Replacements in a minibinder against a BlaI/MecI/CopY family regulator

The target is a BlaI/MecI/CopY family transcriptional regulator from Eubacteriales.

Target sequence: MEGTKENDVAHLFKKDLAARRWQAGQFSIRCKGVVPLMKRKKAHQLTNSELILMEILWQADHPLCRPEIISAAVNERGEPLFAVSSFHLLVNELLEKGYIKVTNGTGRGRKHARSYAPTLTRNQHFALQIVQSGNFAPMDIPDIVCSLLQYAKVDDASMVLHKIEEQAEQVTAAY

Starting binder sequence: MSEEERQEAIESLEEAAEGFDISMEGMRETGAANTKQGRSIFKIFKAARRLVMIQLEAVKRMS

Backbone model:
Amino acid sequence: MEGTKENDVAHLFKKDLAARRWQAGQFSIRCKGVVPLMKRKKAHQLTNSELILMEILWQADHPLCRPEIISAAVNERGEPLFAVSSFHLLVNELLEKGYIKVTNGTGRGRKHARSYAPTLTRNQHFALQIVQSGNFAPMDIPDIVCSLLQYAKVDDASMVLHKIEEQAEQVTAAY
Amino acid sequence: MSEEERQEAIESLEEAAEGFDISMEGMRETGAANTKQGRSIFKIFKAARRLVMIQLEAVKRMS
Repeated sequence: MEGTKENDVAHLFKKDLAARRWQAGQFSIRCKGVVPLMKRKKAHQLTNSELILMEILWQADHPLCRPEIISAAVNERGEPLFAVSSFHLLVNELLEKGYIKVTNGTGRGRKHARSYAPTLTRNQHFALQIVQSGNFAPMDIPDIVCSLLQYAKVDDASMVLHKIEEQAEQVTAAY
Repeated sequence: MSEEERQEAIESLEEAAEGFDISMEGMRETGAANTKQGRSIFKIFKAARRLVMIQLEAVKRMS
């Protein structure tokens, strides 16, 4: 019955290995993560190959066409990161899921090869992935922020604080 | 923004603010806000809550 309130808070802010393995809700006082494997599937999850393609597009500062994407999709040994024959399927899935869009990126006048660009920034994508998880609630945001700071080993969060305060000032000015 | 979308935004923002309030209260009760690392986290929560409240008030005025 004791609930061990001190364990919940101390776990979040300790620097030991247990704090590094902290997961949202896993070590909460109330054991909120007991919902079984009946989690609802998330629509629009990316496969590993689809994420690899997205990383290629996010690293580029301009839309890429098929030859450019295939050329970039190699590891340090020159091995393909995904099968070239899978390109059409991957692109069609990403288009259908809304993660990329088609642009006219030829720049060669009458030649019109398709180019692709992401619809979200990389950071927007990861934030959306968290928000679209099956049991996400806005009330979880503080625990998630704390975990990000801990896993990134942020010792002095003044820069993070300053950026948040700038955002608040910008929102106030917009209204 | 539709009235339904506005009400959904209000509910989400209120829940986020409550999450920060619960977290900050827990940090005060246990003394975590007085540690070196905890002071930084507490200030971040406070600033983030302020941002949420600014957005909440703006959304409430859009009627």

Nothing here is measured; all structures and effects on binding are a model's predictions.

Trial 1 is I22L/F45W. In the starting design, our first template, binder I22 in helix 1 grazes target M139, while F45 in helix 2 rests against target P142, V145 and C146. Is this pair predicted to make the binder stickier?

Prediction: No, less sticky, and the template stays. The variant cannot be placed reliably on the target. Tryptophan may be too bulky for the phenylalanine's site, but its effect cannot be separated from that of I22L.

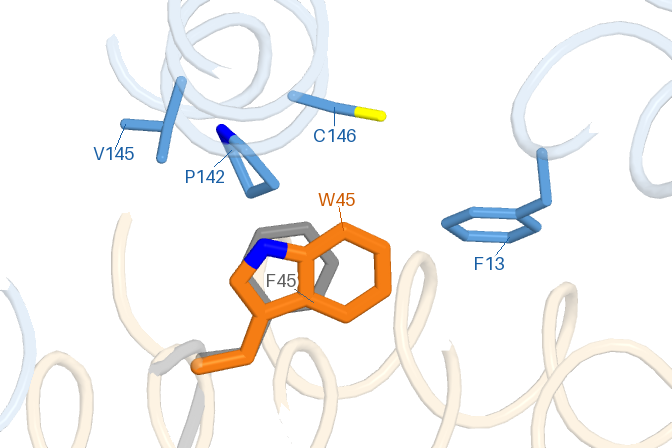
F45W overlaid on the template's pose, with the old side chain gray, the new one orange, and target F13, P142, V145 and C146 blue. Each close-up shows one of several predicted models, with close polar atoms joined by dashes; the text counts only contacts that most of the models share.

Trial 2 is E15M, at a helix 1 glutamate lying against target P138 and M139. If only variants with better predicted binding are worth keeping, does it qualify?

Prediction: It doesn't; computed binding is about flat, so E15 stays. Methionine meets the same two residues, while the pose shifts and binder E18 loses target M139. This contact may depend more on the side chain's carbon stem than on its charge.

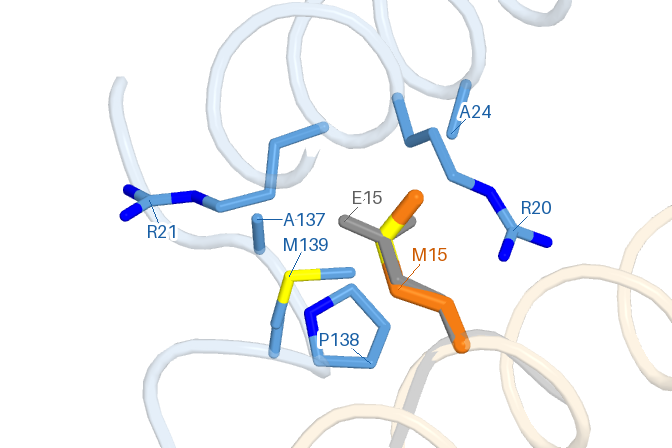
E15M beside target A137, P138 and M139, with the old binder overlaid on the new pose.

Trial 3 is S12V/I41W. Binder S12 in helix 1 only brushes target P138, and I41 in helix 2 lightly touches target C146 and L149. Does the variant gain or lose predicted affinity?

Prediction: It loses affinity in the model and is dropped. No dependable pose emerges. A light contact need not mean spare room, and tryptophan could crowd this site, although S12V may also contribute.

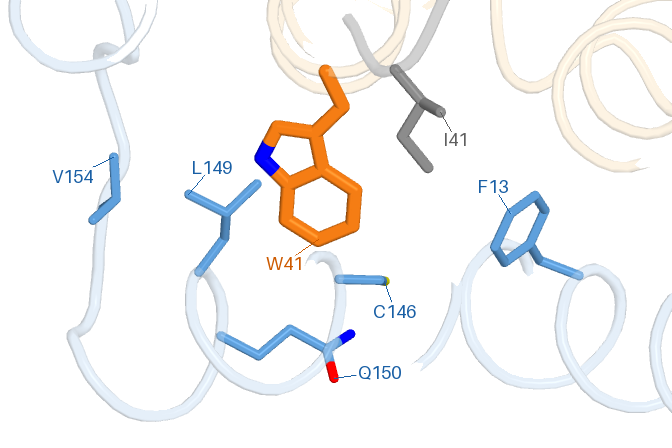
I41W with target F13, C146, L149, Q150 and V154.

Trial 4 is E15Y/I41S/F45K/A47F. Binder E15 meets target P138 and M139, and I41 skims target C146 and L149. Further along helix 2, F45 covers target P142, V145 and C146, and A47 meets target I164. What is the net effect on modelled binding?

Prediction: A net loss, with no trustworthy pose, so the template is unchanged. Putting a charged lysine on a nonpolar patch is one plausible cost among the four replacements.

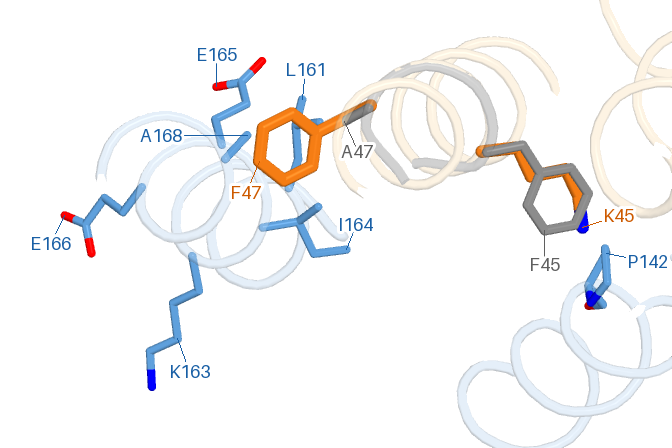
A47F and F45K overlaid on the template's pose, with target P142, L161, I164 and E165.

Trial 5 is S40D/I54P, both in helix 2. Binder S40 just reaches target A157, and I54 lies against target A168 and V171. Is the variant predicted to bind less or more avidly?

Prediction: More avidly, and it becomes the template. The pose shifts, setting binder P54 against target V171, T172 and Y175. Binder D40 sits near the similarly negative target D156, binder K36 gains a salt bridge to D156, and binder I44 leaves target A157. Proline usually strains a helix and like charges repel, so the benefit may come from the repositioning. Neither replacement can be credited alone.

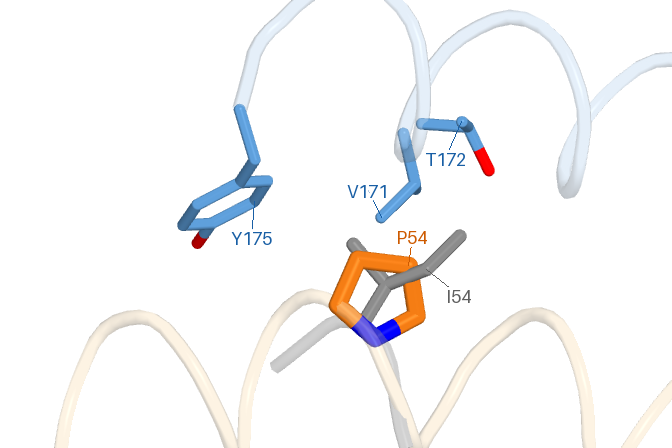
I54P with target V171, T172 and Y175, the old binder overlaid on the new pose.

Trial 6 is I22A/G26S/Q37E/A58L. In helix 1, binder I22 now rests on target M139, and G26 has no consistent partner. In helix 2, Q37 grazes target V154 and A58 meets target Y175. Would you expect these replacements to help the binder engage?

Prediction: No, they should hinder engagement, and none is kept. The binder's placement is uncertain. Shortening I22 may remove useful packing, and E37 adds negative charge near an acidic target loop.

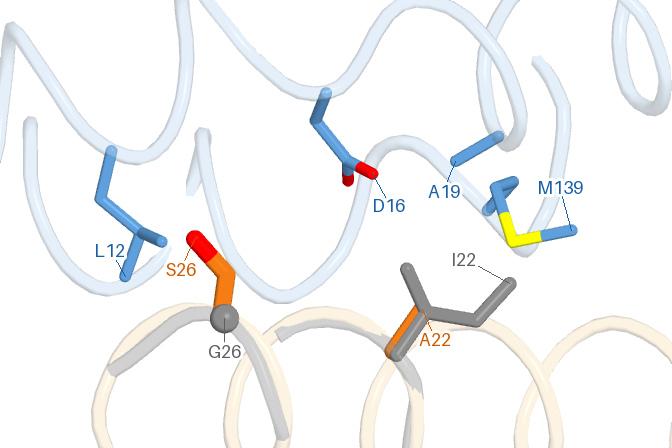
I22A and G26S overlaid on the template's pose, with target L12, D16, A19 and M139.

Trial 7 is E15Q/A16V. Binder E15 leans on target P138 and M139, while its neighbor A16 lightly touches target P138 and I141. Does the pair make the modelled binder stickier?

Prediction: No, far less sticky, and the template stands. There is no reliable pose to inspect. Glutamine keeps roughly the shape of glutamate, making the branched valine a reasonable suspect, though the lost charge could also matter.

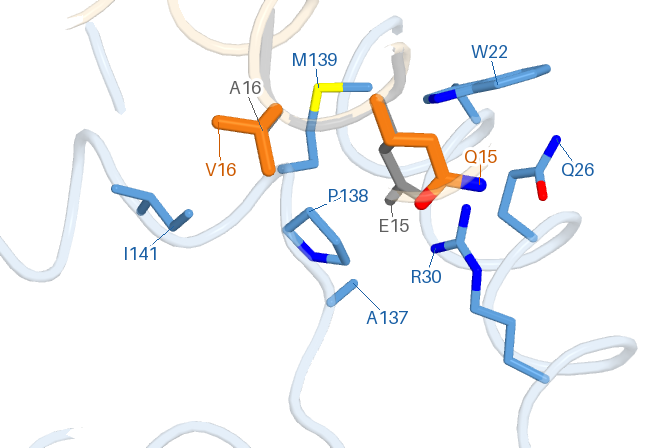
E15Q and A16V overlaid on the template's pose, with target P138, M139 and I141.

Trial 8 is A16L alone, replacing the same binder alanine at the edge of target P138 and I141. With a budget only for predicted improvements, does it qualify?

Prediction: It doesn't; computed binding falls sharply, and A16 stays. This one replacement is enough to leave the model without a convincing pose. Together with the valine variant, it suggests that this position has little room for more than a methyl group, even beside nonpolar partners.

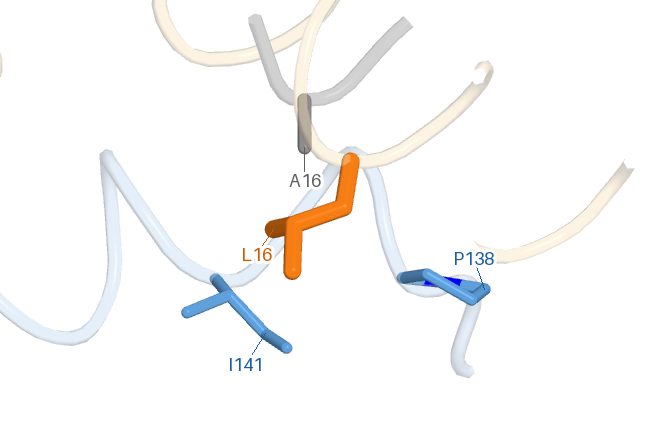
A16L with target P138 and I141.

Trial 9 is E15R/R50F. Binder E15 contacts target P138 and M139, and R50 in helix 2 lies against target A168. Is affinity expected to rise or fall relative to the template?

Prediction: It falls steeply, and the pair is discarded. Without a credible pose, contacts cannot explain the loss. Reversing the charge at binder position 15 or trading a flexible arginine for a rigid ring could each be responsible.

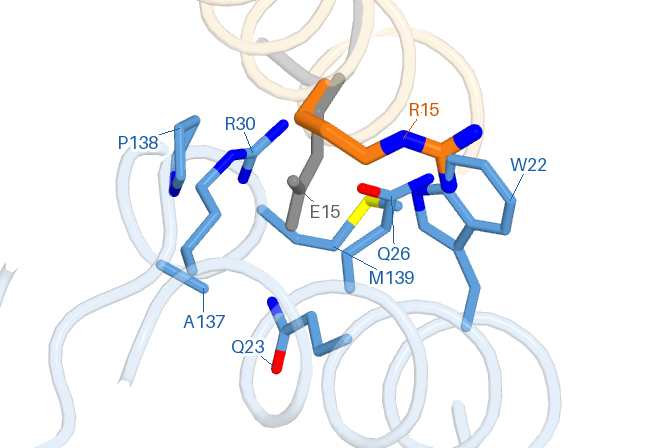
E15R overlaid on the template's pose, with target Q26, R30, P138 and M139.

Trial 10 is F20H/R50H. Binder F20 in helix 1 sits on target I141 and P142, and R50 meets target A168. What is the net effect on predicted binding?

Prediction: A large net loss, leaving the template in place. The model finds no clear arrangement for the complex. Histidine is smaller and more polar than phenylalanine and probably suits that oily patch poorly. However, both variants replacing binder R50 fare badly, so the arginine may matter too.

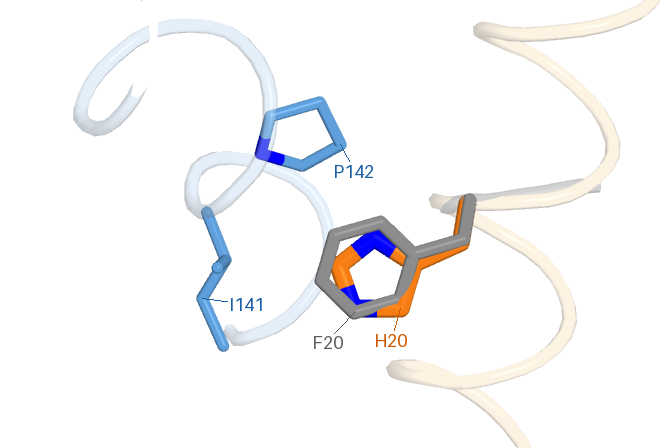
F20H overlaid on the template's pose, with target I141 and P142.

Trial 11 is Q37I. This binder glutamine, early in helix 2, makes only glancing contact with target V154. Should the variant bind less or more avidly in the model?

Prediction: More avidly, and Q37I joins the template. Isoleucine settles against target V9 and D155, and binder D40 gains contact with target A157. The gain belongs to this single replacement, probably because a compact nonpolar side chain packs where the polar one hardly engages.

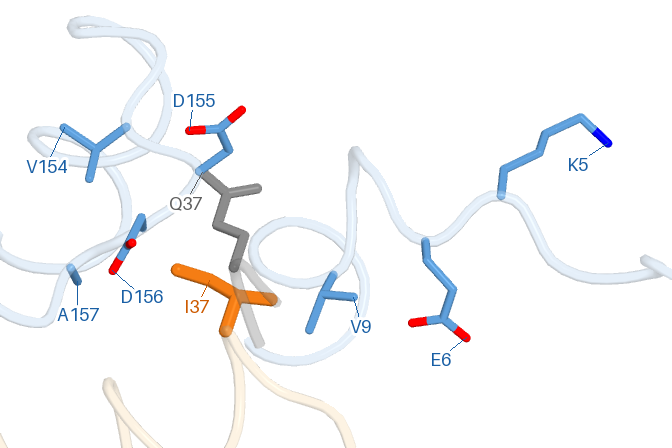
Q37I with target V9, V154, D155 and A157.

Trial 12 is E18L/Q55K. Binder E18 in helix 1 rests against target M139, and Q55 in helix 2 against target Y175. Would you expect the pair to help engagement?

Prediction: Yes, it should help, and both replacements carry forward. Binder L18 keeps the contact with target M139, while K55 only grazes target Y175. Leucine is a natural partner for methionine's nonpolar side chain, which could explain the gain, but neither replacement is tested alone.

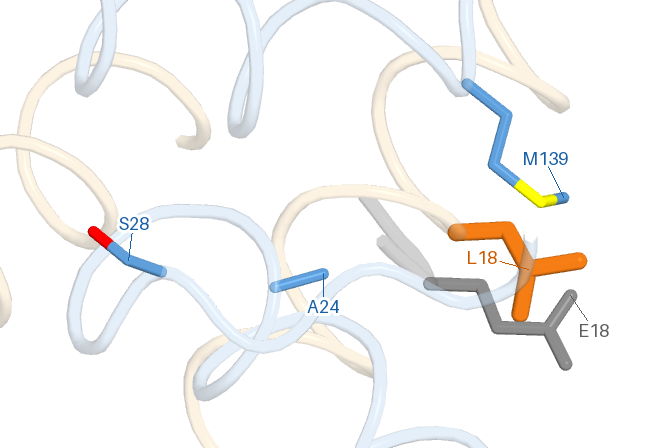
E18L with target A24, S28 and M139.

Trial 13 is I44F/A48L, in the middle of helix 2. Binder I44 nestles among target V160, L161 and I164, and A48 brushes that same I164. Is the variant predicted to be stickier?

Prediction: No, much less sticky, and it is set aside. Its position on the target is unresolved. Enlarging two side chains a helical turn apart may overfill an already snug site.

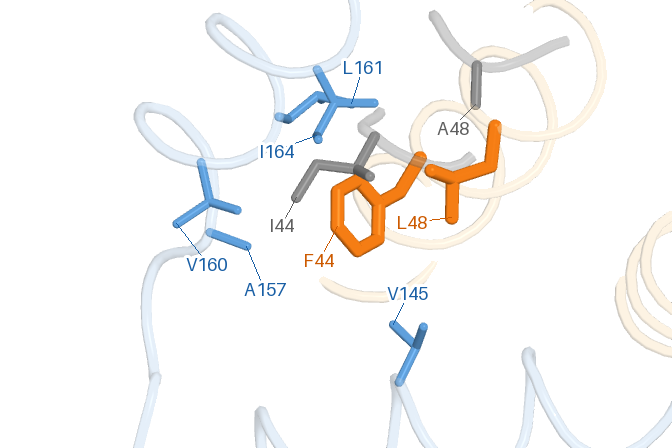
I44F and A48L with target V145, V160, L161 and I164.

Trial 14 is E15L/E25Y/A48F/K55L. In helix 1, binder E15 touches target P138 and M139, while E25 has no lasting contact. Binder A48 and K55 skim target I164 and Y175, respectively. Does this set qualify as a predicted improvement?

Prediction: It doesn't; computed binding drops greatly, and the template holds. In a shifted pose, binder L15 meets target C31 and M139, Y25 meets target K15, F48 meets target V145 and I164, and L55 meets target V171 and Y175. Binder D40 also gains a hydrogen bond to the backbone of target A157. These seemingly favorable contacts do not explain the loss.

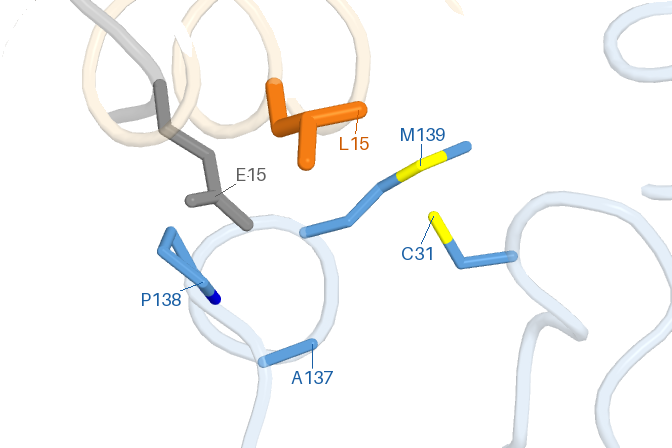
E15L with target C31, A137, P138 and M139.

Trial 15 is A16V/E25A/G26R/P54A. Binder A16 grazes target P138 and I141, E25 and G26 lack steady partners, and P54 lies against target V171 and Y175. Does the variant gain or lose modelled affinity?

Prediction: It loses a great deal and is not kept. No pose is dependable. The result fits the idea that binder position 16 must stay small, although removing the proline or changing positions 25 and 26 could add to the damage.

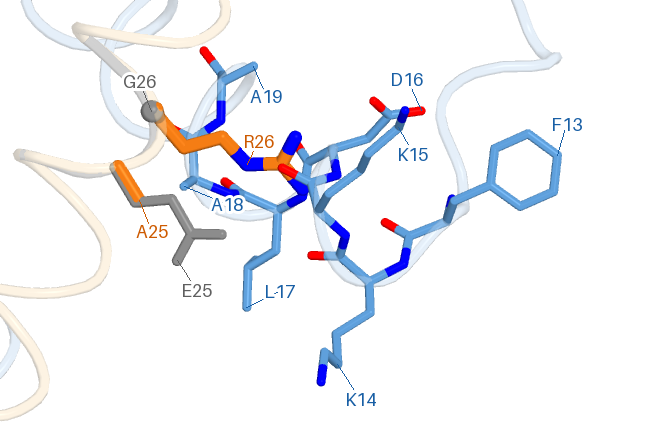
G26R and E25A overlaid on the template's pose, with target K14, K15, D16 and A19.

Trial 16 is S2T/A47V/L51V/A58M. Binder S2, in a loop, has no regular target contact. Along helix 2, A47 meets target I164 and E165, L51 meets target Q167, A168 and V171, and A58 meets target Y175. What is the net effect on computed binding?

Prediction: A net gain, and all four enter the template. Binder T2 remains unengaged, while V47 and M58 keep their predecessors' partners. Binder V51 contacts target A168 and T172 and makes a backbone hydrogen bond to target Y175. As the pose shifts, binder D40 gains target S158 and K55 settles onto target Y175, while I44 loses target V160 and P54 loses target V171. The resized side chains may seat helix 2 better, though their separate contributions are unknown.

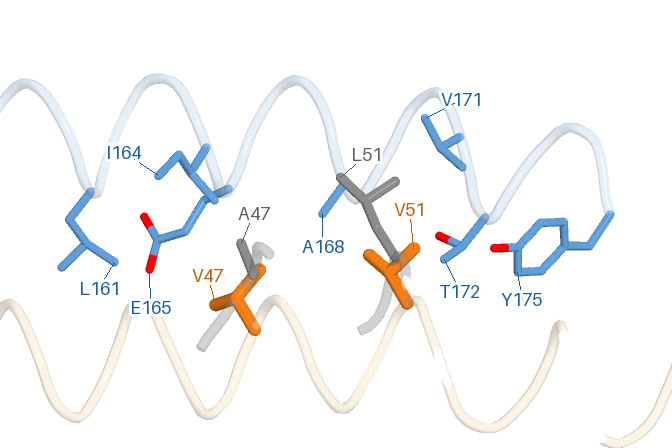
L51V and A47V with target I164, E165, A168, T172 and Y175.

The best design overall comes from trial 16 and carries S2T/E18L/Q37I/S40D/A47V/L51V/I54P/Q55K/A58M. It is predicted to bind far better than the start, with a confidently modelled interface.

Final binder sequence: MTEEERQEAIESLEEAALGFDISMEGMRETGAANTKIGRDIFKIFKVARRVVMPKLEMVKRMS

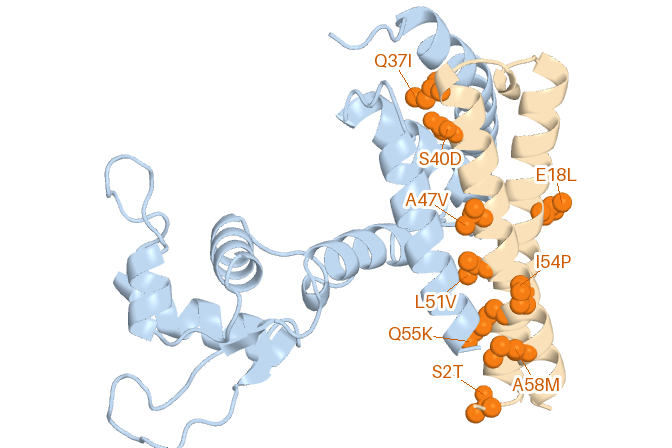
The whole final complex, with the target pale blue, the binder pale orange and side chains that differ from the start as orange spheres.

The predictions favor a largely nonpolar binder face with closely fitted side chains. On helix 1, L18 suits target M139, and the F20 ring covers target I141 and P142, with S23 also touching that proline. Binder position 15, against target P138 and M139, accepts glutamate or methionine about equally, while position 16 does best as alanine.

On helix 2, the clearest single preference is for nonpolar I37 against target V9 and D155. Binder I41 and F45 cover the target helix from P142 to L149, and the branched I44, V47 and V51 follow the target helix from L161 to T172. Binder P54, K55 and M58 gather around target Y175, while D40 supplies a hydrogen bond to the backbone of target S158.

The predictions argue most directly against enlarging binder A16. With less certainty, because these replacements come in groups, they also disfavor large aromatic rings at binder positions 41, 44, 47 and 48, polar or charged substitutes for F20 and F45, tryptophan at 45, and the loss of R50. In these models, fit matters more than added hydrophobic bulk.